# Side-chain recognition at a maltose acetyltransferase domain

A phenylalanine projected from a helix of the target, a maltose acetyltransferase domain-containing protein from Salinivibrio, amid a surface that mixed nonpolar and charged side chains. A helical minibinder of 68 residues was set against this site. All structures and effects described here were computed from models of the complex, and none was measured.

Target sequence: MTEFEKMQRGLPYCPADQELTLFRYAARRLCQQFNRLDPEDASSLNIVTTKLFAHIGDNVEIDAPFFCHYGMNIGIGSNVSVGPNCTILDGAHVSVGDNVSIGPTLGSIPRAIAYYR

Starting binder sequence: MTPEEVVKEAVKLAEKENSPPAEAALLMAEEYEKTSDPEYKEVLLKLIKRFYEVYKNGGTQADYIKSQ

A model of the two together, with the target as the first chain:
């Protein structure tokens, strides 16, 4: 059983494995591209997030900077807003549902991940 | 097919795809061309072949995951 297969099945695995390391390098390059793009260039941003995530729905806004380990373990629904400085260490499957707001939000809101600037 | 032909065909498929396994395959092909370490080349080739075998017949990320 490969370490990739172990990760996908939720079993203990070795992150130093060469295949997993190569997947993280690919995700890192995409995050760097995303973080360098003009925030008004919606088509380029969408191309990068489509290459990065396992799934991404419609009407998703992610503010740079964004970081993740693999990207391919992350699924994002529709009508999602992600504030700046979000880091998702997706060493396991991560699902962000529809109509979710992540990041600094005030008042009575769904649970969100707090970020530092 | 020779190793070089496999890498070339895998790159062609990956350039048409917008998915995480395709982007990883492109990185692996770049590493394959840059490295002179035969052990590392062998690892890269095995991973590139895995991508190619899944995607050459219209596979997806879900099929890539199941191929193991």
């Amino acid at each position: 059983m490969t370490e990739f297969e172990k990760m996908q099945r939720g079993l203990p695995y070795c992150p130093a494995d060469q295949e997993l390391t190569l997947f993280r390098y690919a995700a890192r390059r995409l995050c760097q591209q995303f973080n360098r793009l003009d925030p008004e260039d919606a088509s380029s941003l969408n191309i990068v997030t489509t290459k990065l995530f396992a799934h991404i729905g419609d009407n998703v806004e992610i503010d740079a900077p964004f970081f993740c380990h693999y990207g391919m373990n992350i699924g994002i629904g529709s009508n999602v807003s992600v504030g700046p400085n979000c880091t998702i260490l997706d060493g396991a499957h991560v699902s962000v549902g529809d109509n979710v707001s992540i990041g600094p939000t005030l008042g009575s809101i769904p649970r969100a991940i707090a970020y530092y600037r | 097919m020779t190793p070089e032909e496999v890498v070339k065909e895998a790159v062609k498929l990956a350039e048409k795809e917008n998915s995480p396994p395709a982007e990883a395959a492109l990185l692996m092909a770049e590493e394959y061309e840059k490295t002179s370490d035969p052990e590392y080349k062998e690892v890269l080739l095995k991973l590139i072949k895995r991508f190619y075998e899944v995607y050459k017949n219209g596979g997806t990320q879900a099929d890539y995951i199941k191929s193991q």

That phenylalanine, F23, lay against the binder's A24 and Y64. Nearby, the target's E19, R29 and K51 formed salt bridges with the binder's R50, E30 and E23, respectively. Each mutant was made from the running best, initially the starting binder, and its mutations were carried forward only if it replaced that design.

## 1. M28V, E31Q, R50L

Together, M28V, E31Q and R50L greatly weakened predicted affinity, and the mutant could not be placed reliably. On the target, L22 had supported the binder's M28 and grazed its E31, while F4 and E19 had engaged its R50. Leucine cannot form a salt bridge, and valine has less reach than methionine, so either change may have contributed.

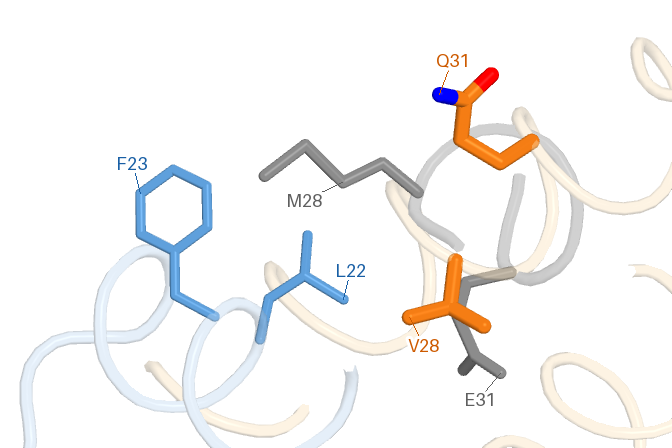
M28V and E31Q near the target's L22 and F23, with old side chains in gray, new ones in orange and target residues in blue. These views use one predicted model apiece and draw its polar contacts as dashes; the description keeps to bonds found in a majority of the models.

## 2. L27V, E30L

With L27V and E30L, the complex was expected to form less readily. The binder's L27 had spanned the target's L22, Y25, A26 and R29, whereas the shorter valine reached only Y25 and A26. Leucine at position 30 gave up the salt bridge and merely brushed R29, and the binder's P20 lost the target's F53. Reduced packing and lost charge pairing were both plausible causes.

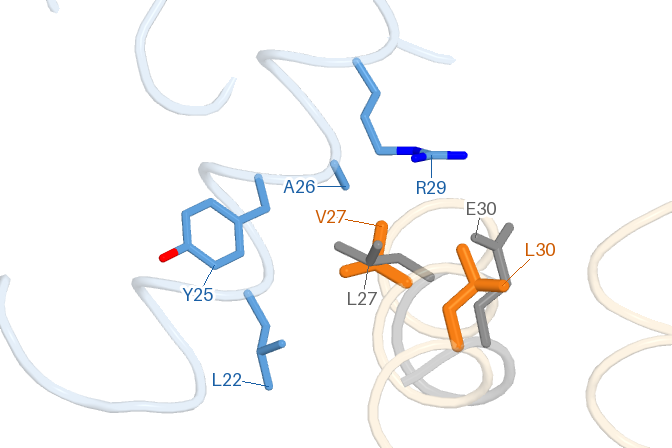
L27V and E30L beside the target's L22, Y25, A26 and R29.

## 3. L47I, R50Q

The model of L47I with R50Q showed severely impaired binding. Isoleucine still met the target's E19, but neutral glutamine kept neither arginine's salt bridge to E19 nor its contact with the target's F4. The binder's Y40 gained the target's L22 as L27 lost it, and the binder's Q61 lost a hydrogen bond to the backbone of the target's M72. Removal of R50 was the likeliest cause, though it was not tested alone.

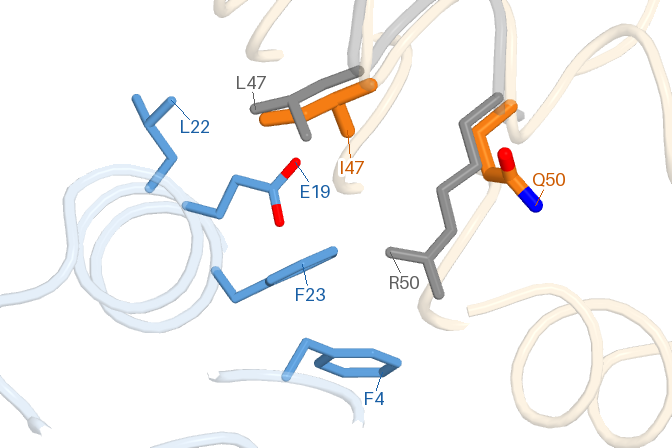
L47I and R50Q with the target's F4, E19, L22 and F23.

## 4. E23W, M28K, Q68H

With E23W, M28K and Q68H, the predicted association deteriorated sharply, leaving no dependable arrangement of the chains. The binder's E23 had lain against the target's L30 and paired with its K51, a pairing tryptophan cannot make. Lysine brought a charge to a position that had faced the target's nonpolar L22, and histidine replaced a glutamine beside its F4 and E5. These effects could not be separated.

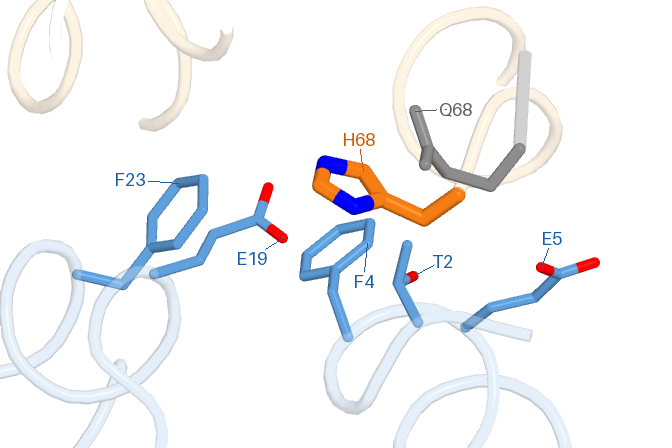
Q68H near the target's F4 and E5, with the mutant laid onto the earlier design's pose.

## 5. E23F, E30W, Y64I

The combination of E23F, E30W and Y64I cut predicted affinity steeply and gave no trustworthy complex. The aromatic replacements removed the acidic partners of the target's K51 and R29. Isoleucine lacked both the ring with which Y64 had met the target's F4 and F23 and the hydroxyl available to bond with its E19. Added hydrophobicity apparently could not compensate.

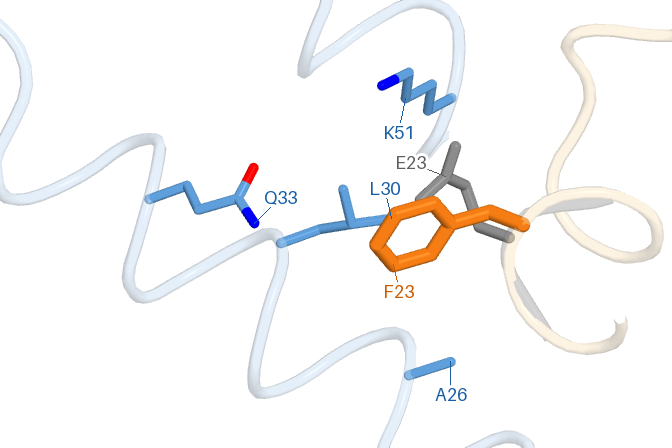
E23F among the target's A26, L30, Q33 and K51.

## 6. L27Y, V43F, I65L

Once the binder carried L27Y, V43F and I65L, its complex was predicted to form more readily, and this mutant became the running best. Tyrosine retained the target's L22, Y25, A26 and R29, and leucine retained its F4 and Q8. Whereas V43 had only skimmed the target's Q18, phenylalanine rested against Q18, E19 and L22. The binder's M28 also gained the target's F23, although Q61 lost its hydrogen bond to M72. Broader coverage by the rings probably helped, but no mutation could be credited alone.

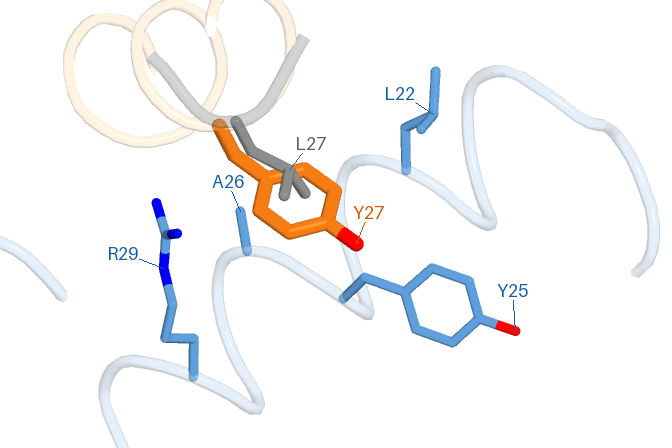
L27Y against the target's L22, Y25, A26 and R29.

## 7. N18Y, Y27E, Q68V

Modelled next were N18Y, Y27E and Q68V, which appeared to impair binding drastically and left the binder's position uncertain. Its N18 had touched the target's T50 and K51, and its Q68 the target's F4 and E5. Glutamate at position 27 might have paired with the target's R29, but it offered little of tyrosine's surface to L22, Y25 and A26, one possible reason for the decline.

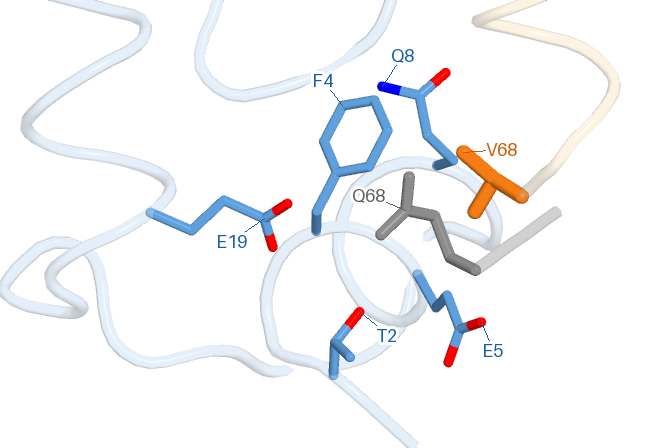
Q68V near the target's F4, E5 and Q8.

## 8. S19G, L47S, Y64N

With S19G, L47S and Y64N, the computed association became much poorer. Glycine made a backbone-to-backbone hydrogen bond with the target's K51, which S19 had scarcely met, and serine replaced leucine's packing against the target's E19 with a hydrogen bond. Asparagine, however, abandoned the target's F4 and F23. The binder's N18 and P20 also left K51, P20 gained the target's L52, and E23 lost its salt bridge. The new hydrogen bonds seemingly could not repay these losses.

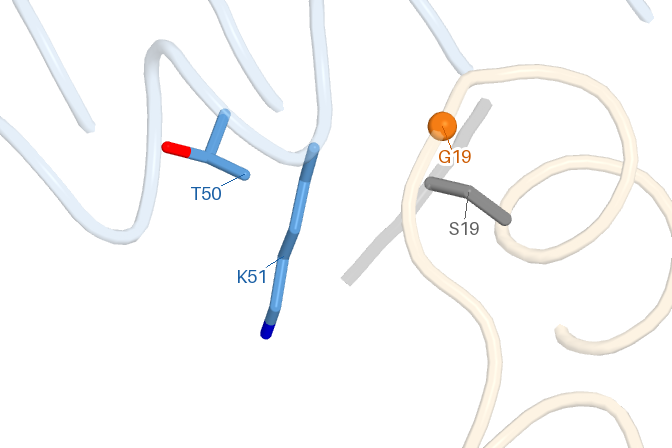
S19G beside the target's T50 and K51.

## 9. A24I, Q68N

The pair A24I and Q68N lowered predicted affinity. Asparagine preserved the contacts with the target's F4 and E5, and isoleucine added the target's M72 to alanine's contact with F23. Yet the binder's Y64 lost F23, and its L44 lost the target's L22. The branched side chain may have crowded a spot where alanine had let neighbouring residues approach.

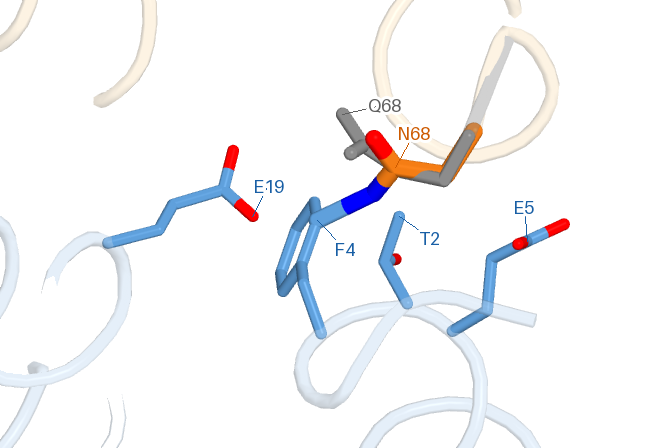
Q68N near the target's T2, F4, E5 and E19.

## 10. L47Y, L65F

Given L47Y and L65F, the complex was expected to form far less readily. Position 47 moved from the target's E19 to its F23, and position 65 kept the target's F4 but exchanged Q8 for M72. Meanwhile the binder's R50 lost its salt bridge, Y64 lost F23 and L44 lost L22. Here the larger rings seemed to displace established interactions.

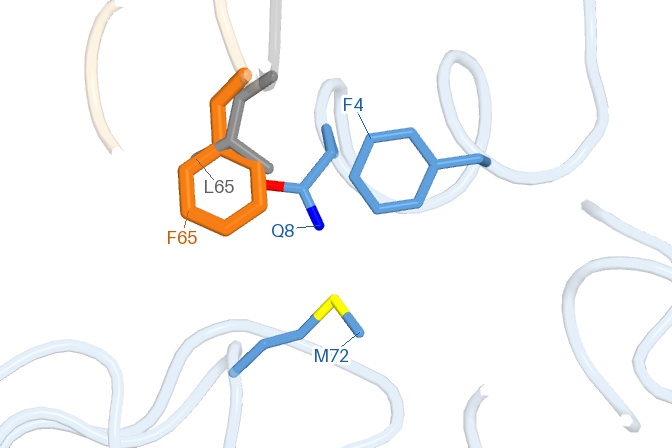
L65F among the target's F4, Q8 and M72.

## 11. E23K, A24S, Y64F

In the model, E23K, A24S and Y64F impaired binding heavily, and no reliable placement emerged. Lysine put a positive charge where glutamate had paired with the target's K51, inviting repulsion. Serine added polarity beside the target's F23, while phenylalanine conserved the ring that had met its F4 and F23. Charge reversal was a reasonable suspect, but was not isolated.

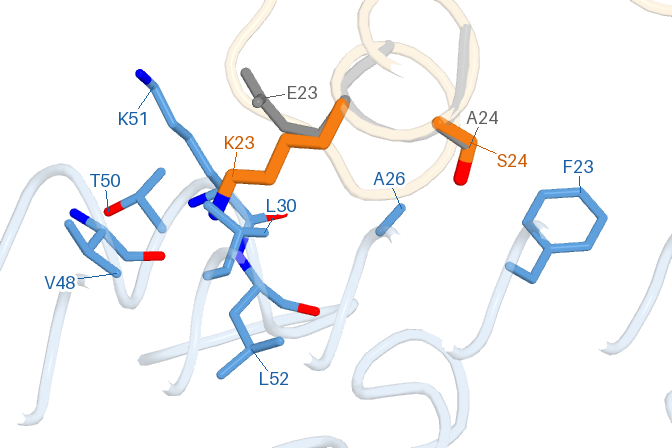
E23K and A24S near the target's F23, L30 and K51, with the mutant laid onto the earlier design's pose.

## 12. P20S, E23Q

With P20S and E23Q, the predicted association worsened greatly. Proline had nestled against the target's K51, F53 and M72. Serine kept M72 and made a backbone-to-backbone hydrogen bond with K51, but relinquished F53. Glutamine still lay along the target's L30 and K51, without a salt bridge. Losing proline's rigid, nonpolar ring, the negative charge, or both could have accounted for the result.

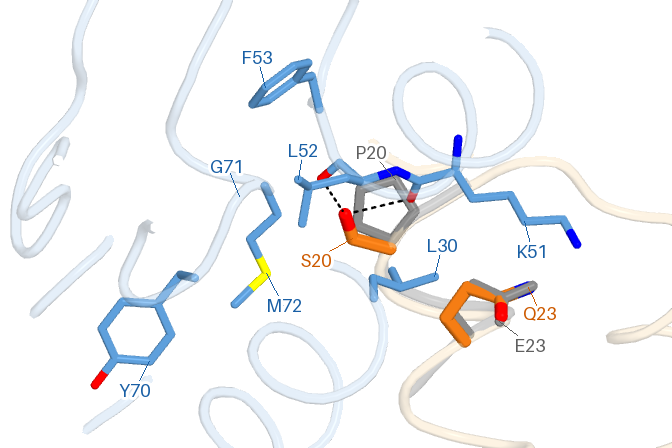
P20S and E23Q with the target's L30, K51, F53 and M72.

## 13. E23D, M28V, F43Q

Introducing E23D, M28V and F43Q weakened predicted affinity severely and left the docking unresolved. Aspartate preserved the charge facing the target's K51, but on a shorter arm. Valine shortened the side chain that had met the target's L22 and F23, and glutamine removed the ring from its Q18, E19 and L22. Keeping the charge was thus not enough, perhaps because so much packing surface had gone.

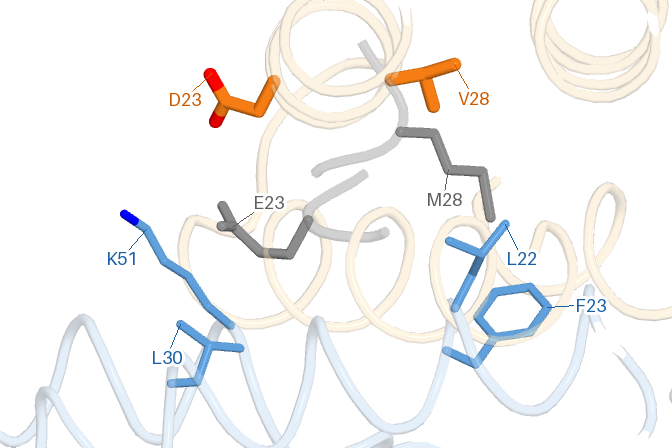
E23D and M28V near the target's L22, F23, L30 and K51, with the mutant laid onto the earlier design's pose.

## 14. Q61L, Y64F

With Q61L and Y64F in place, the complex was predicted to form more readily, and both mutations joined the running best. Leucine stayed against the target's A54 and phenylalanine against its F4 and F23, while the binder's Q68 lost F4. The contacts alone did not explain the gain. However, Q61 and Y64 no longer showed their original hydrogen bonds in the preceding running best, so shedding their polar groups may have eased burial. Y64F had also appeared in mutant 11, whose decline now pointed more toward E23K or A24S.

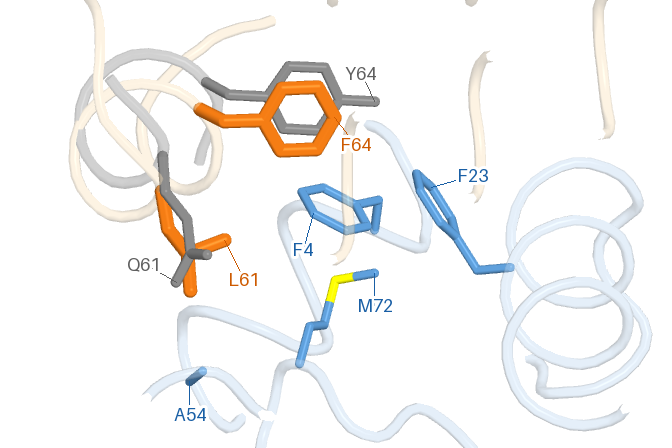
Y64F and Q61L with the target's F4, F23, A54 and M72.

## 15. Y40F, V54F

When Y40F and V54F were modelled, binding appeared to suffer. Position 40 still touched the target's Q18, and position 54 made no persistent target contact before or after. The binder's L65, however, shifted from the target's F4 and Q8 to its M72. The added bulk may have disturbed the binder's own helix packing, although the contacts did not establish this.

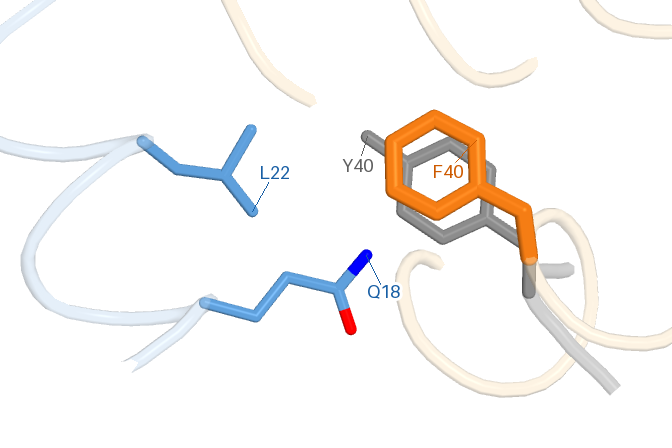
Y40F beside the target's Q18 and L22.

## 16. N18M, E23H

With N18M and E23H, the predicted association held roughly steady, and the running best was retained. Methionine extended asparagine's contact with the target's K51 to I47 and T50. Histidine left K51, kept the target's L30, and both touched its A26 and hydrogen-bonded to that residue's backbone. Since E23 showed no salt bridge in this running best, there may have been little to lose, and the new contacts may have covered the cost.

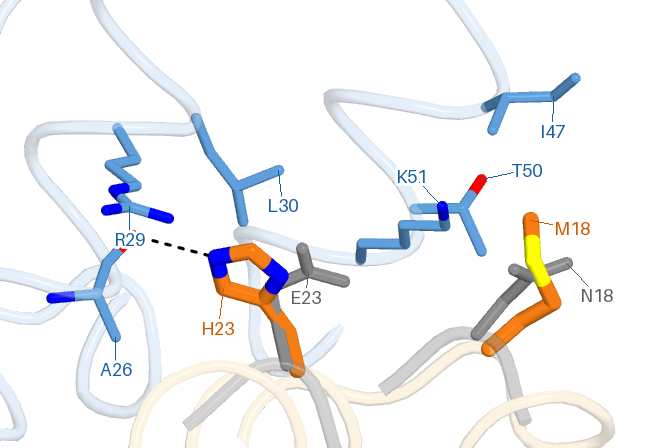
E23H and N18M with the target's A26, L30, I47, T50 and K51.

## What the target favored

The best design overall was mutant 14, carrying L27Y, V43F, Q61L, Y64F and I65L. Its interface was modelled with confidence, and its predicted binding far exceeded that of the starting binder.

Final binder sequence: MTPEEVVKEAVKLAEKENSPPAEAALYMAEEYEKTSDPEYKEFLLKLIKRFYEVYKNGGTLADFLKSQ

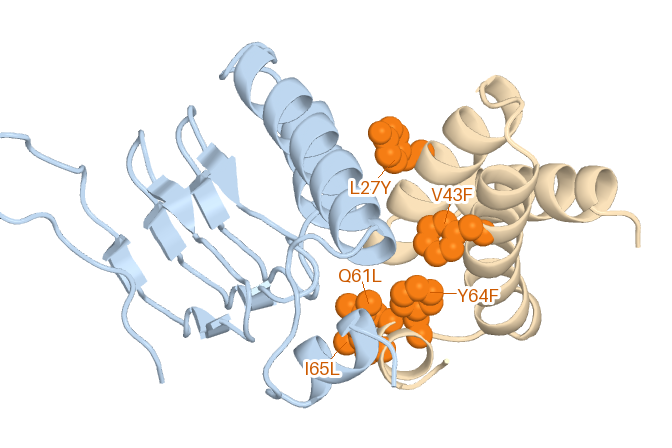
The whole final complex, with the target in pale blue, the binder in pale orange and side chains that differ from the start as orange spheres.

Although mutations were always tested in groups, the predictions favored a broad, largely nonpolar face. They preferred rings at binder positions 27, against the target's L22, Y25, A26 and R29; 43, against Q18 and E19; and 64, against F4 and F23. Around these, they favored the binder's small A24 and flexible M28 beside the target's F23, P20 against F53 and M72, and leucines at 47, 61 and 65, facing E19, A54 and F4, respectively.

Among charged residues, the predictions favored keeping the binder's R50 opposite the target's E19 and its E30 opposite R29. Position 23 suited glutamate, though histidine was tolerated alongside N18M. The changes to avoid, by the same predictions, were breaking those salt bridges, shrinking the side chains at 27, 28, 43 or 64, and adding bulk at 24, 47 or 65, where new contacts came with the loss of established ones.